The starting design is a 122-residue nanobody that sets all three of its binding loops against a transcriptional regulator of anaerobic benzoate catabolism from Bacillota.

Target: MKSTVKKSVKKNTKTSAQNRKAKVDTDSYGKIIKDLRIECGLTQSKVAEALGVTPGYISNVENNRASMSLKILIYYAKLTGRTLDDIVGLLEPSYTQDSLDKKISHLTSAMTPAEKKRLIKMIELMR

Starting nanobody: QVQLQESGGGLVQPGGSLRLSCAASGFTSPVGRMSWVRQAPGEGREWVSAIFLLLGTTYYADSVKGRFTIARDNVKNTLYLLMDSLKSDDTAVYYCARIHPGEDDSNVELIWGQGTQVTVSS

A model of the two together, with the target as the first chain:
């Protein structure tokens, strides 16, 4: 039986917000993985066969009794024609926003002031 | 009990438009794949379009690409097929289908509607 460390919050209530690290809540990941399998029209056995694992392992991942692997995420990205960022964004919605912000920052980092002014004007016209 | 009910079929002239609806009821899961499949008289079933409900990705058969649009209203739990530039070859019974979780979580189940007739004739 797996447990998350939600209990530690109660023991550390005196140092609350400043000591709190963002924790990835994996209790919901299995449901999303199952939902992806359902979307693809596949049985657990078919997914297990494709990945070279047992159906029991797939069941445990989908019920949050085992950790998922990167191989599972890549598998569903390929099956659905989506990027790995898209799949991760289903698991962690905040990842999508952060990833796009970083991409914009990277693309603009080498722009000259003139190029940035043009970009800003184009963005404002799209609103 | 899970059910799919199509509507919106009818008689239309070539070049005309129709909107088919597929109302879903009894489904406890909001995910799965929904599809439109058609069957012309004396022929087998032909896949037309699909939408992945979780991902939102849409797919179309080459024969309808650019003329048909699949869309979903999540609030009404209804799938649509917007058909433009209809041709006589589009005459068929149009079925809605959905893949969803079976009673055993390891499996999937395919549910069909009853169909709605589309006739394209001058």
């Amino acid at each position: 039986m797996k447990s998350t460390v939600k209990k530690s919050v109660k023991k550390n209530t005196k140092t609350s917000a400043q000591n709190r690290k963002a924790k990835v809540d994996t209790d919901s990941y299995g449901k999303i993985i199952k939902d992806l399998r359902i979307e693809c029209g596949l049985t657990q056995s078919k997914v297990a066969e494709a990945l070279g694992v047992t159906p029991g392992y797939i069941s445990n991942v989908e019920n949050n009794r085992a950790s998922m692997s990167l191989k599972i995420l890549i598998y569903y990205a390929k099956l659905t024609g989506r990027t790995l960022d898209d799949i991760v964004g289903l698991l962690e919605p905040s990842y999508t926003q952060d990833s796009l912000d970083k991409k914009i920052s990277h693309l603009t980092s080498a722009m000259t002031p003139a190029e940035k002014k043009r970009l800003i004007k184009m963005i404002e016209l799209m609103r | 009990q899970v059910q799919l009910q199509e509507s919106g079929g009818g008689l239309v002239q070539p070049g005309g438009s129709l909107r088919l609806s597929c109302a879903a009821s009894g489904f406890t899961s909001p995910v799965g794949r929904m599809s439109w499949v058609r069957q012309a008289p004396g022929e087998g079933r032909e896949w037309v379009s699909a939408i992945f409900l979780l991902l939102g990705t849409t797919y179309y058969a080459d024969s309808v690409k650019g003329r048909f649009t699949i869309a979903r209203d999540n609030v009404k739990n209804t799938l649509y097929l917007l058909m433009d530039s209809l041709k006589s070859d589009d005459t068929a019974v149009y079925y809605c289908a959905r893949i969803h979780p079976g009673e055993d979580d390891s499996n999937v189940e395919l549910i069909w509607g009853q169909g709605t007739q589309v006739t394209v004739s001058s």

Every structure and every shift in binding described here is computed, with nothing measured at the bench. Residues are numbered sequentially along each chain, not by an antibody scheme.

The site centers on the target helix carrying Lys34 through Cys40 and the loop that follows it. From the binder's CDR1, Val31 rests on target Asp35. CDR2 hydrogen-bonds to target Glu39 through its backbone, while its Leu54 and Leu55 lie against target Leu36 and Leu90. In CDR3, Pro101 and Val108 cover target Ile38, Asp105 forms a salt bridge with target Lys34, and the backbone of Ser106 bonds to target Arg37 and Gln44. Each step changes the best binder so far, the incumbent, and is judged against it.

Step 1 makes the changes Phe52Glu and Leu55Arg, and the predicted effect is strongly negative. In the incumbent, Phe52 lies against target Glu39, and Leu55 sits among target Leu36, Thr80, Arg82 and Leu90. The variant cannot be placed reliably, so its contacts are unknown. Charge repulsion is a plausible cause, since the old pose would put a glutamate beside Glu39 and an arginine beside Arg82.

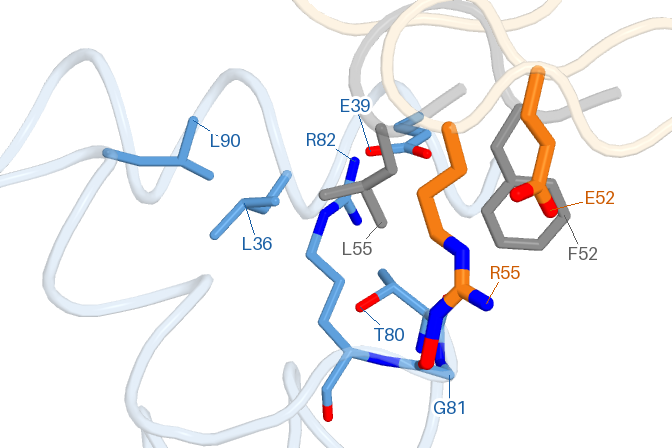
Phe52Glu and Leu55Arg, with old side chains in gray, new ones in orange, and target residues including Glu39 and Arg82 in blue. Throughout, dashed lines are the polar contacts of just the one model drawn; the description keeps to bonds found in a majority of the models.

Step 2 pairs Pro101Arg with Val108Pro and is predicted to be severely damaging. Both original residues put small nonpolar surfaces against target Ile38, and Val108 also reaches target Gly41. No trustworthy pose emerges for the variant. A long, charged arginine may suit this patch poorly, and removing one proline while adding another could reshape CDR3.

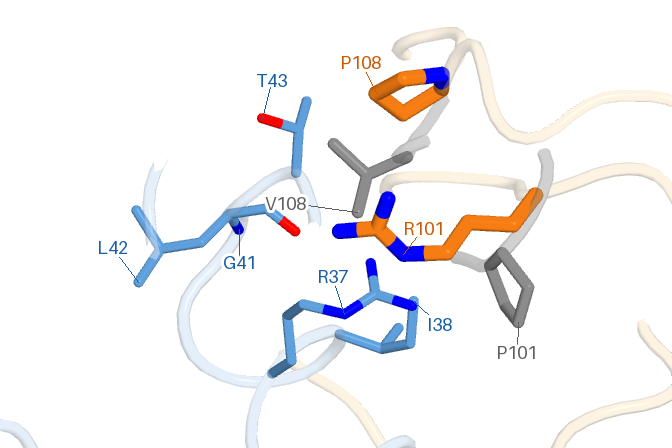
Pro101Arg and Val108Pro, overlaid on the incumbent's pose near target Ile38 and Gly41.

In step 3, Val31Thr and Val108Pro are predicted to destabilize the complex greatly. Val31 had touched target Asp35, and Val108 target Ile38 and Gly41, but where their replacements sit is uncertain. Threonine keeps valine's shape while swapping a methyl for a hydroxyl. Proline also restricts the backbone, which makes it a natural suspect, though this pair cannot assign the blame.

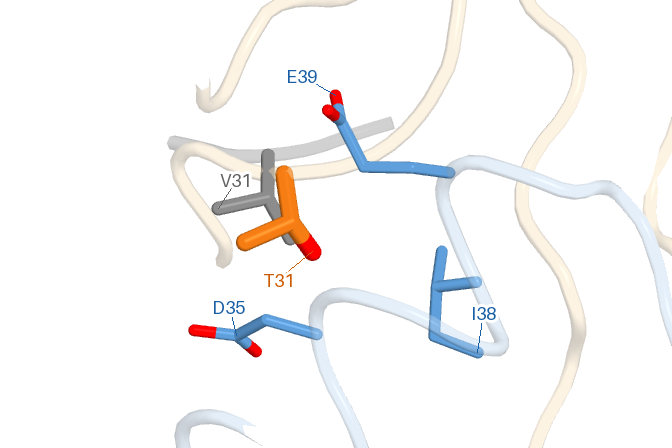
Val31Thr, overlaid on the incumbent's pose beside target Asp35, Ile38 and Glu39.

Step 4 combines Phe52Met with Val108Pro, for a negative predicted effect. Met52 keeps the contact with target Glu39, while Pro108 holds on to target Gly41 but lets go of Ile38. The binder shifts, and its Ser106 loses the backbone hydrogen bond to target Gln44. These losses suggest a disturbed CDR3, and the starting design remains the incumbent.

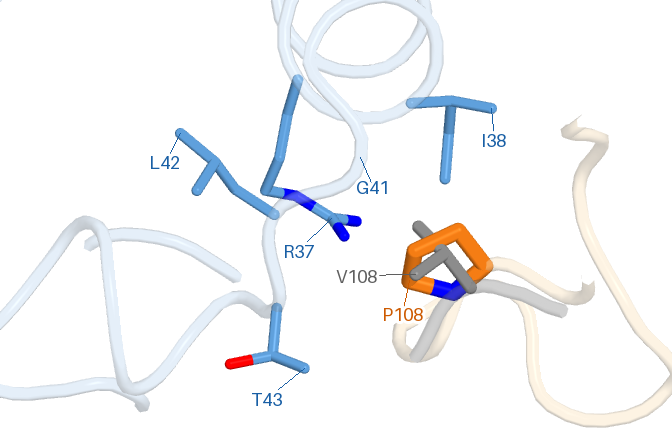
Val108Pro beside target Ile38, Gly41 and Leu42.

Step 5 introduces Ile99Thr and His100Gln, which are predicted to be advantageous. Where Ile99 leaned on target Gly41, Thr99 touches target Ile38 and hydrogen-bonds to its backbone. Position 100 only grazes Ile38 before and after. As the pose adjusts, binder Arg33, Phe52 and Val108 gain contact with target Glu39, Thr80 and Leu42 respectively, while binder Leu54 leaves target Asp35.

Backbone carbonyls near the end of a helix often have room for a partner, so a small hydroxyl may fit well here, although its effect is not isolated. Both changes are carried forward.

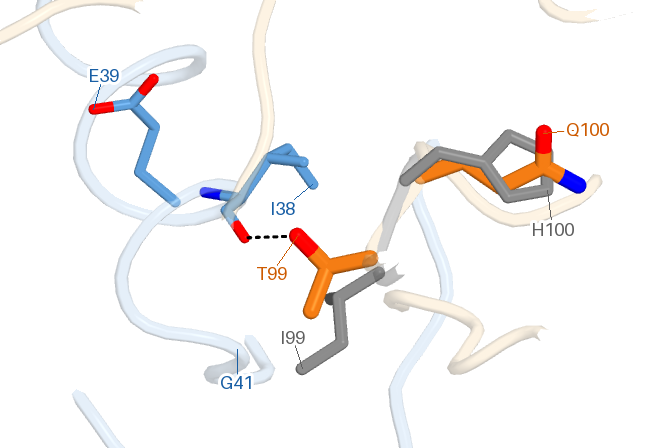
Ile99Thr and His100Gln with target Ile38, Glu39 and Gly41.

Leu55Asp and Asn107Glu make up step 6, and they are predicted to stabilize the complex. Leu55 had spread across target Leu36, Thr80, Arg82 and Leu90. Asp55 keeps the Leu90 contact and forms a salt bridge with Arg82, though the backbone bond to target Glu39 goes. Position 107 stays at the fringe, so the new charge pair is the likelier explanation.

Elsewhere, binder Arg33 gains a hydrogen bond to the backbone of target Glu39, Phe52 meets target Arg82, and Leu54 returns to target Asp35. Binder Gly32 and Tyr59 lose their hydrogen bonds to the target. This variant becomes the incumbent.

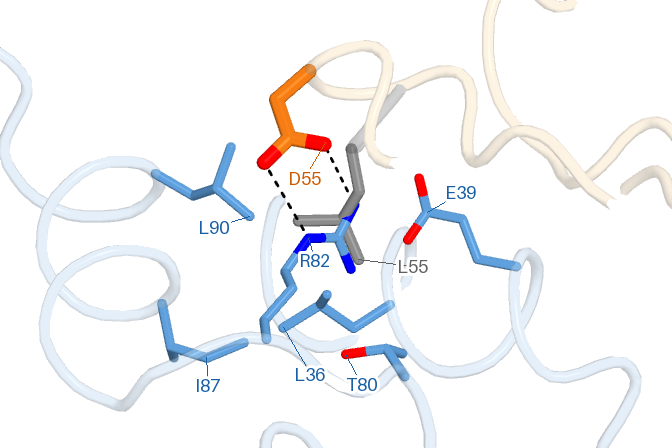
Leu55Asp among target Leu36, Glu39, Thr80, Arg82 and Leu90.

Step 7 tries Pro101Leu with Val108Tyr, and the predicted effect is sharply negative. The incumbent's Pro101 and Val108 share target Ile38, with the valine also fitting against target Gly41 and Leu42. The variant finds no dependable binding position. Both replacements can make nonpolar contacts, so the trouble may be their bulk, or the loss of proline's rigidity.

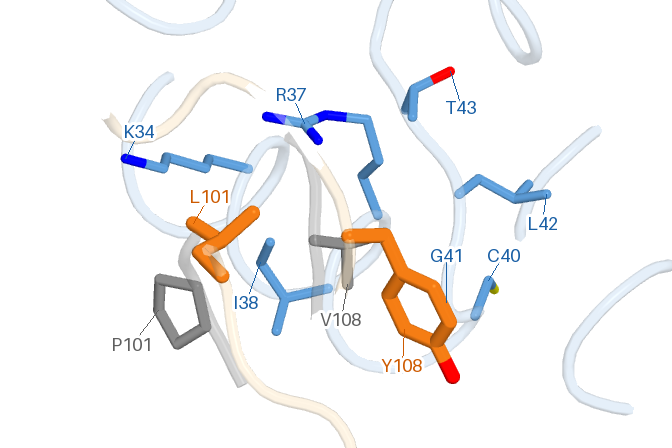
Pro101Leu and Val108Tyr, overlaid on the incumbent's pose around target Ile38, Gly41 and Leu42.

Thr99Arg and Glu107Pro, in step 8, are predicted to be highly damaging. Thr99 had bonded to the backbone of target Ile38, whereas Glu107 hardly met the target. With the new pose unresolved, any reason is an inference: arginine may be too long for the threonine's space, and proline may bend the loop between binder Ser106 and Val108.

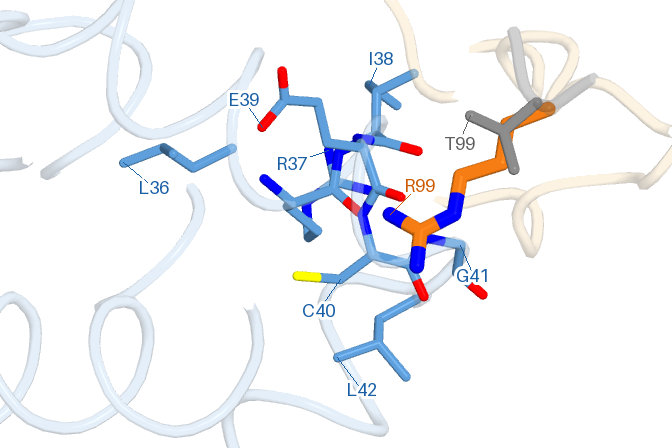
Thr99Arg, overlaid on the incumbent's pose along target Leu36 through Leu42.

Step 9 brings Phe52Leu and Tyr59Ser, and the predicted effect is positive. Leu52 touches the same target residues as the phenylalanine did, namely Glu39, Thr80 and Arg82. Position 59 has no lasting contact with the target on either side of this step. The contacts do not explain the gain, but they show that position 52 can reach its partners without an aromatic ring. Both changes join the incumbent.

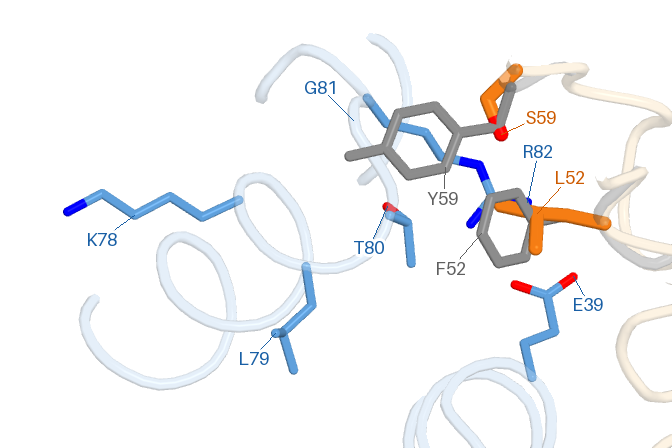
Phe52Leu and Tyr59Ser near target Glu39, Thr80 and Arg82.

For step 10, Leu52Asn and Leu54Thr, the prediction is a large destabilization. Leu52 had covered target Glu39, Thr80 and Arg82, and Leu54 had nestled among target Asp35, Leu36, Glu39 and Leu90. The model offers no convincing arrangement for the variant. More polar side chains probably make poor substitutes here, since even charged target residues have carbon stems that a leucine can cover.

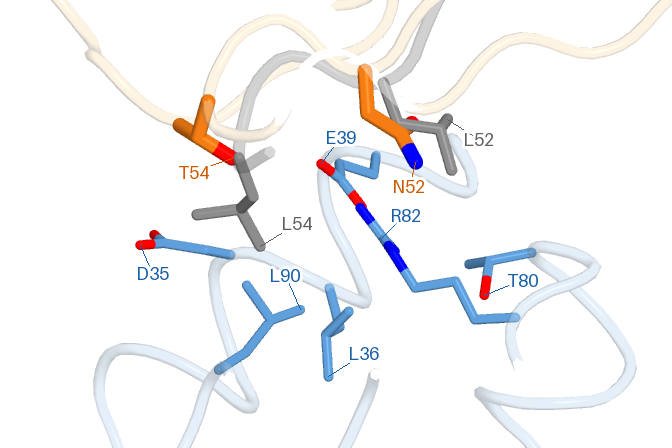
Leu52Asn and Leu54Thr, overlaid on the incumbent's pose by target Leu36, Glu39, Thr80 and Leu90.

Step 11 makes Gly32Val and Leu54Trp, with a strongly negative predicted effect. Gly32 had only brushed target Ile38 and Glu39, while Leu54 lay against the helix and target Leu90. The variant's placement is too uncertain to read contacts from. Both replacements are hydrophobic but larger, so crowding is a reasonable guess.

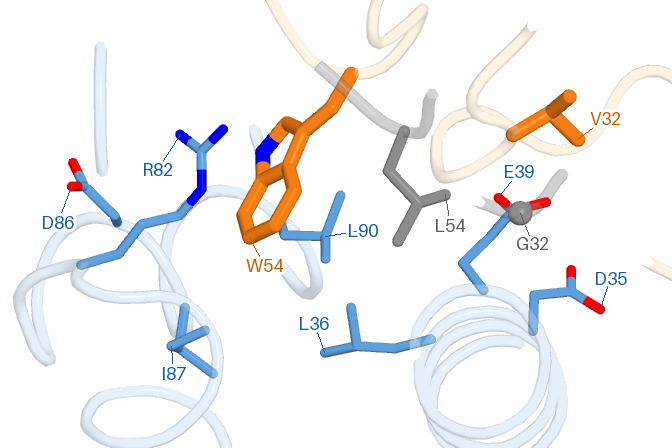
Gly32Val and Leu54Trp with target Asp35, Leu36, Glu39 and Leu90.

In step 12, Ser106Thr and Glu107Asn are predicted to be tolerated, leaving binding about the same. Thr106 reproduces the serine's hydrogen bonds to target Arg37 and Gln44, which run through the binder's backbone and so may be indifferent to an extra methyl. Asn107 adds a backbone bond to Arg37, with no clear benefit to the pair. Neither change is kept.

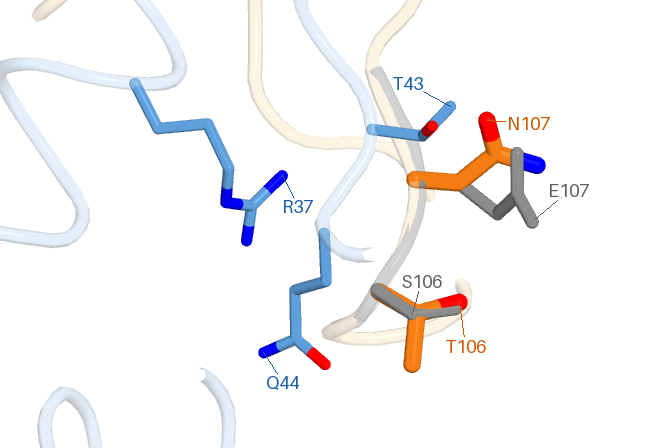
Ser106Thr and Glu107Asn beside target Arg37, Thr43 and Gln44.

Step 13 applies Val31Thr and Val108Pro to the present incumbent, where they are predicted to be very damaging. By now both valines touch target Ile38, and both replacements lose it. Thr31 retains target Asp35, and Pro108 lies along target Gly41, Leu42 and Thr43. Binder Arg33 also loses a hydrogen bond to the backbone of target Cys40. New packing by binder Thr99 on Ile38 and by Asp105 on target Lys34 apparently fails to compensate.

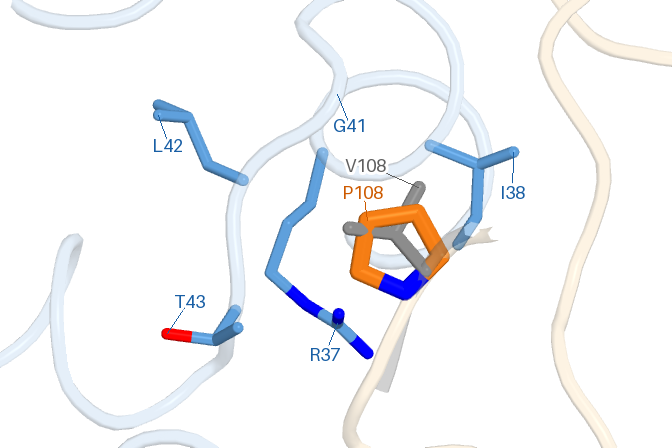
Val108Pro with target Ile38, Gly41, Leu42 and Thr43.

Step 14 changes the same positions with Val31Trp and Val108Asn, and is predicted to destabilize the complex severely. No reliable pose shows what becomes of the valines' contacts around target Ile38. Tryptophan is much bigger than valine and asparagine much more polar, so either could spoil a compact nonpolar fit.

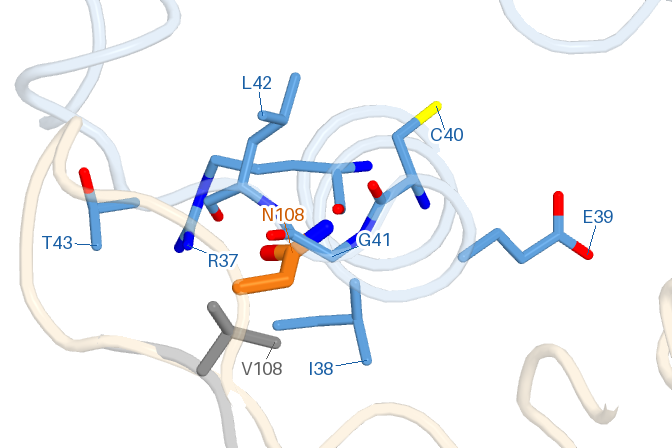
Val108Asn, overlaid on the incumbent's pose near target Ile38, Gly41 and Leu42.

Asp55Pro and Asp105Ala follow in step 15, and their predicted effect is large and negative. The salt bridges to target Arg82 and Lys34 both disappear. Pro55 scarcely reaches Arg82, and Ala105 keeps only its backbone bond to target Arg37. The binder shifts and picks up contacts, including a hydrogen bond from its Ser29 to target Asp35, but its Arg33 loses hold of the target backbone. The acidic side chains may help fix the binder's orientation.

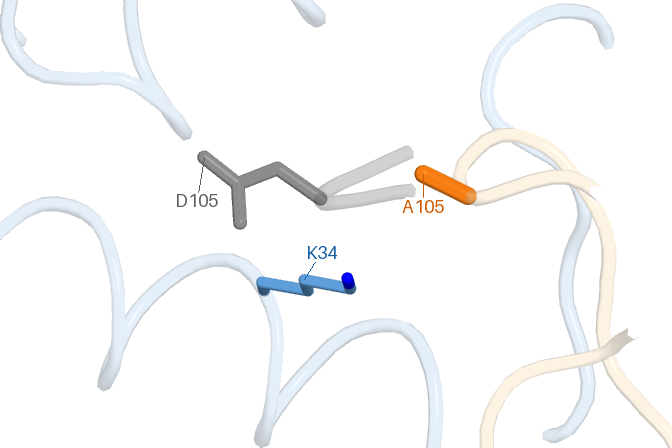
Asp105Ala beside target Lys34, with the incumbent overlaid on the variant's pose.

Step 16, Arg33Phe with Glu107Gln, is predicted to do heavy damage. Arg33 had lain against target Glu39 and hydrogen-bonded to the backbone of Glu39 and Cys40, while Glu107 was peripheral. The variant has no well-defined pose. Losing the arginine seems the likelier cause, because a phenyl ring cannot donate hydrogen bonds to the end of the helix.

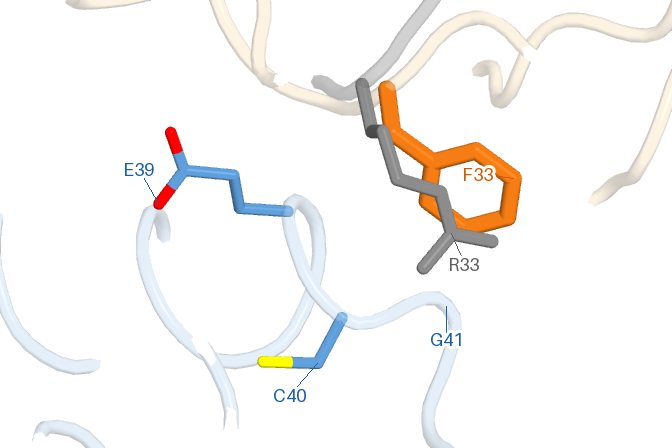
Arg33Phe next to target Glu39, Cys40 and Gly41.

In step 17, Leu54Ile and Ser106His are predicted to be strongly destabilizing. Yet Ile54 keeps the leucine's target partners, and His106 keeps the serine's bonds to target Arg37 and Gln44. The visible difference is that binder Asp55 now sits close to target Glu39, another negative charge. That repulsion may contribute, but the contacts do not readily account for so large a loss.

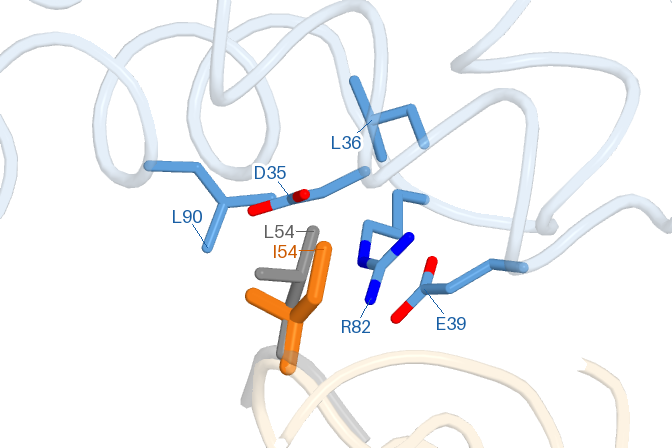
Leu54Ile among target Asp35, Leu36, Glu39 and Leu90.

Step 18 couples Gly32Phe with Leu53His, and the predicted effect is deeply negative. Phe32 gains packing against target Asp35, Ile38 and Glu39, and His53 preserves the backbone bond to Glu39. However, the binder moves: its Val31 leaves Asp35, and its Arg33 and Thr99 lose their hydrogen bonds to the backbone of target Cys40 and Ile38 respectively. The new ring may act as a wedge, making contacts at its neighbors' expense.

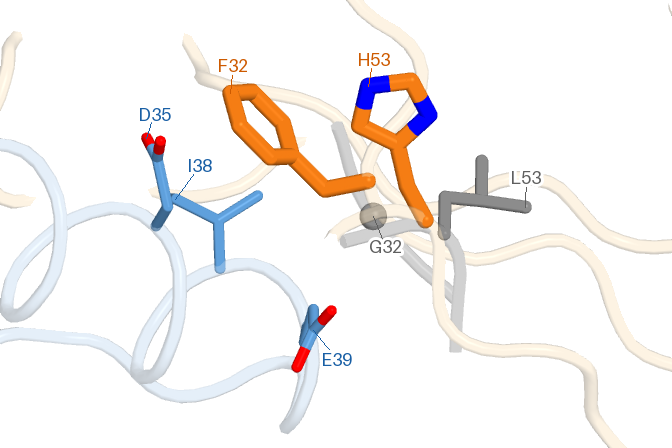
Gly32Phe and Leu53His with target Asp35, Ile38 and Glu39.

The best design overall is the incumbent from step 9, which is predicted to bind far better than the starting nanobody. It carries Phe52Leu, Leu55Asp, Tyr59Ser, Ile99Thr, His100Gln and Asn107Glu.

Final nanobody: QVQLQESGGGLVQPGGSLRLSCAASGFTSPVGRMSWVRQAPGEGREWVSAILLLDGTTSYADSVKGRFTIARDNVKNTLYLLMDSLKSDDTAVYYCARTQPGEDDSEVELIWGQGTQVTVSS

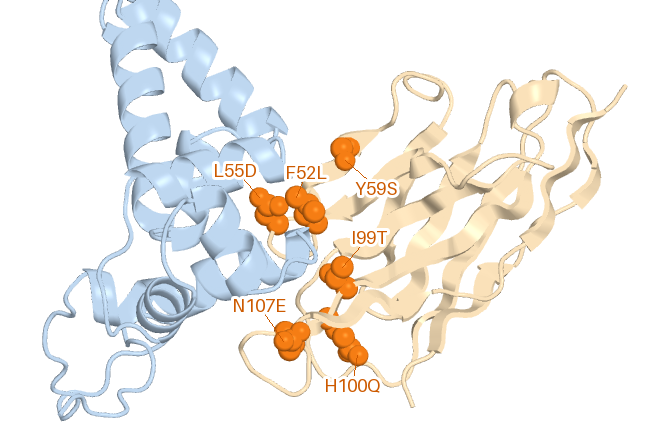
The whole final complex, with the target in pale blue, the binder in pale orange, and side chains that differ from the start as orange spheres.

What does this target want from a binder? Changes always came in pairs, so preferences at single positions are inferred. The predictions favor modestly sized nonpolar side chains along the target helix: binder Val31, Pro101 and Val108 around target Ile38, Leu54 against target Leu36 and Leu90, and Leu52 across target Glu39, Thr80 and Arg82. They also favor hydrogen-bond donors, binder Arg33 and Thr99, facing the backbone at the helix's end, and aspartates at binder positions 55 and 105 opposite target Arg82 and Lys34. The binder's own backbone completes the interface, bonding from positions 53 and 54 to target Glu39 and from a small residue at 106 to target Arg37 and Gln44.

The predictions disfavor designs that add bulk at binder position 32, replace Leu54 even with isoleucine, trade Val108 for proline, tyrosine or asparagine, or set like charges beside target Glu39 and Arg82. They lean toward compact side chains and matched charges that leave the existing hydrogen bonds in place.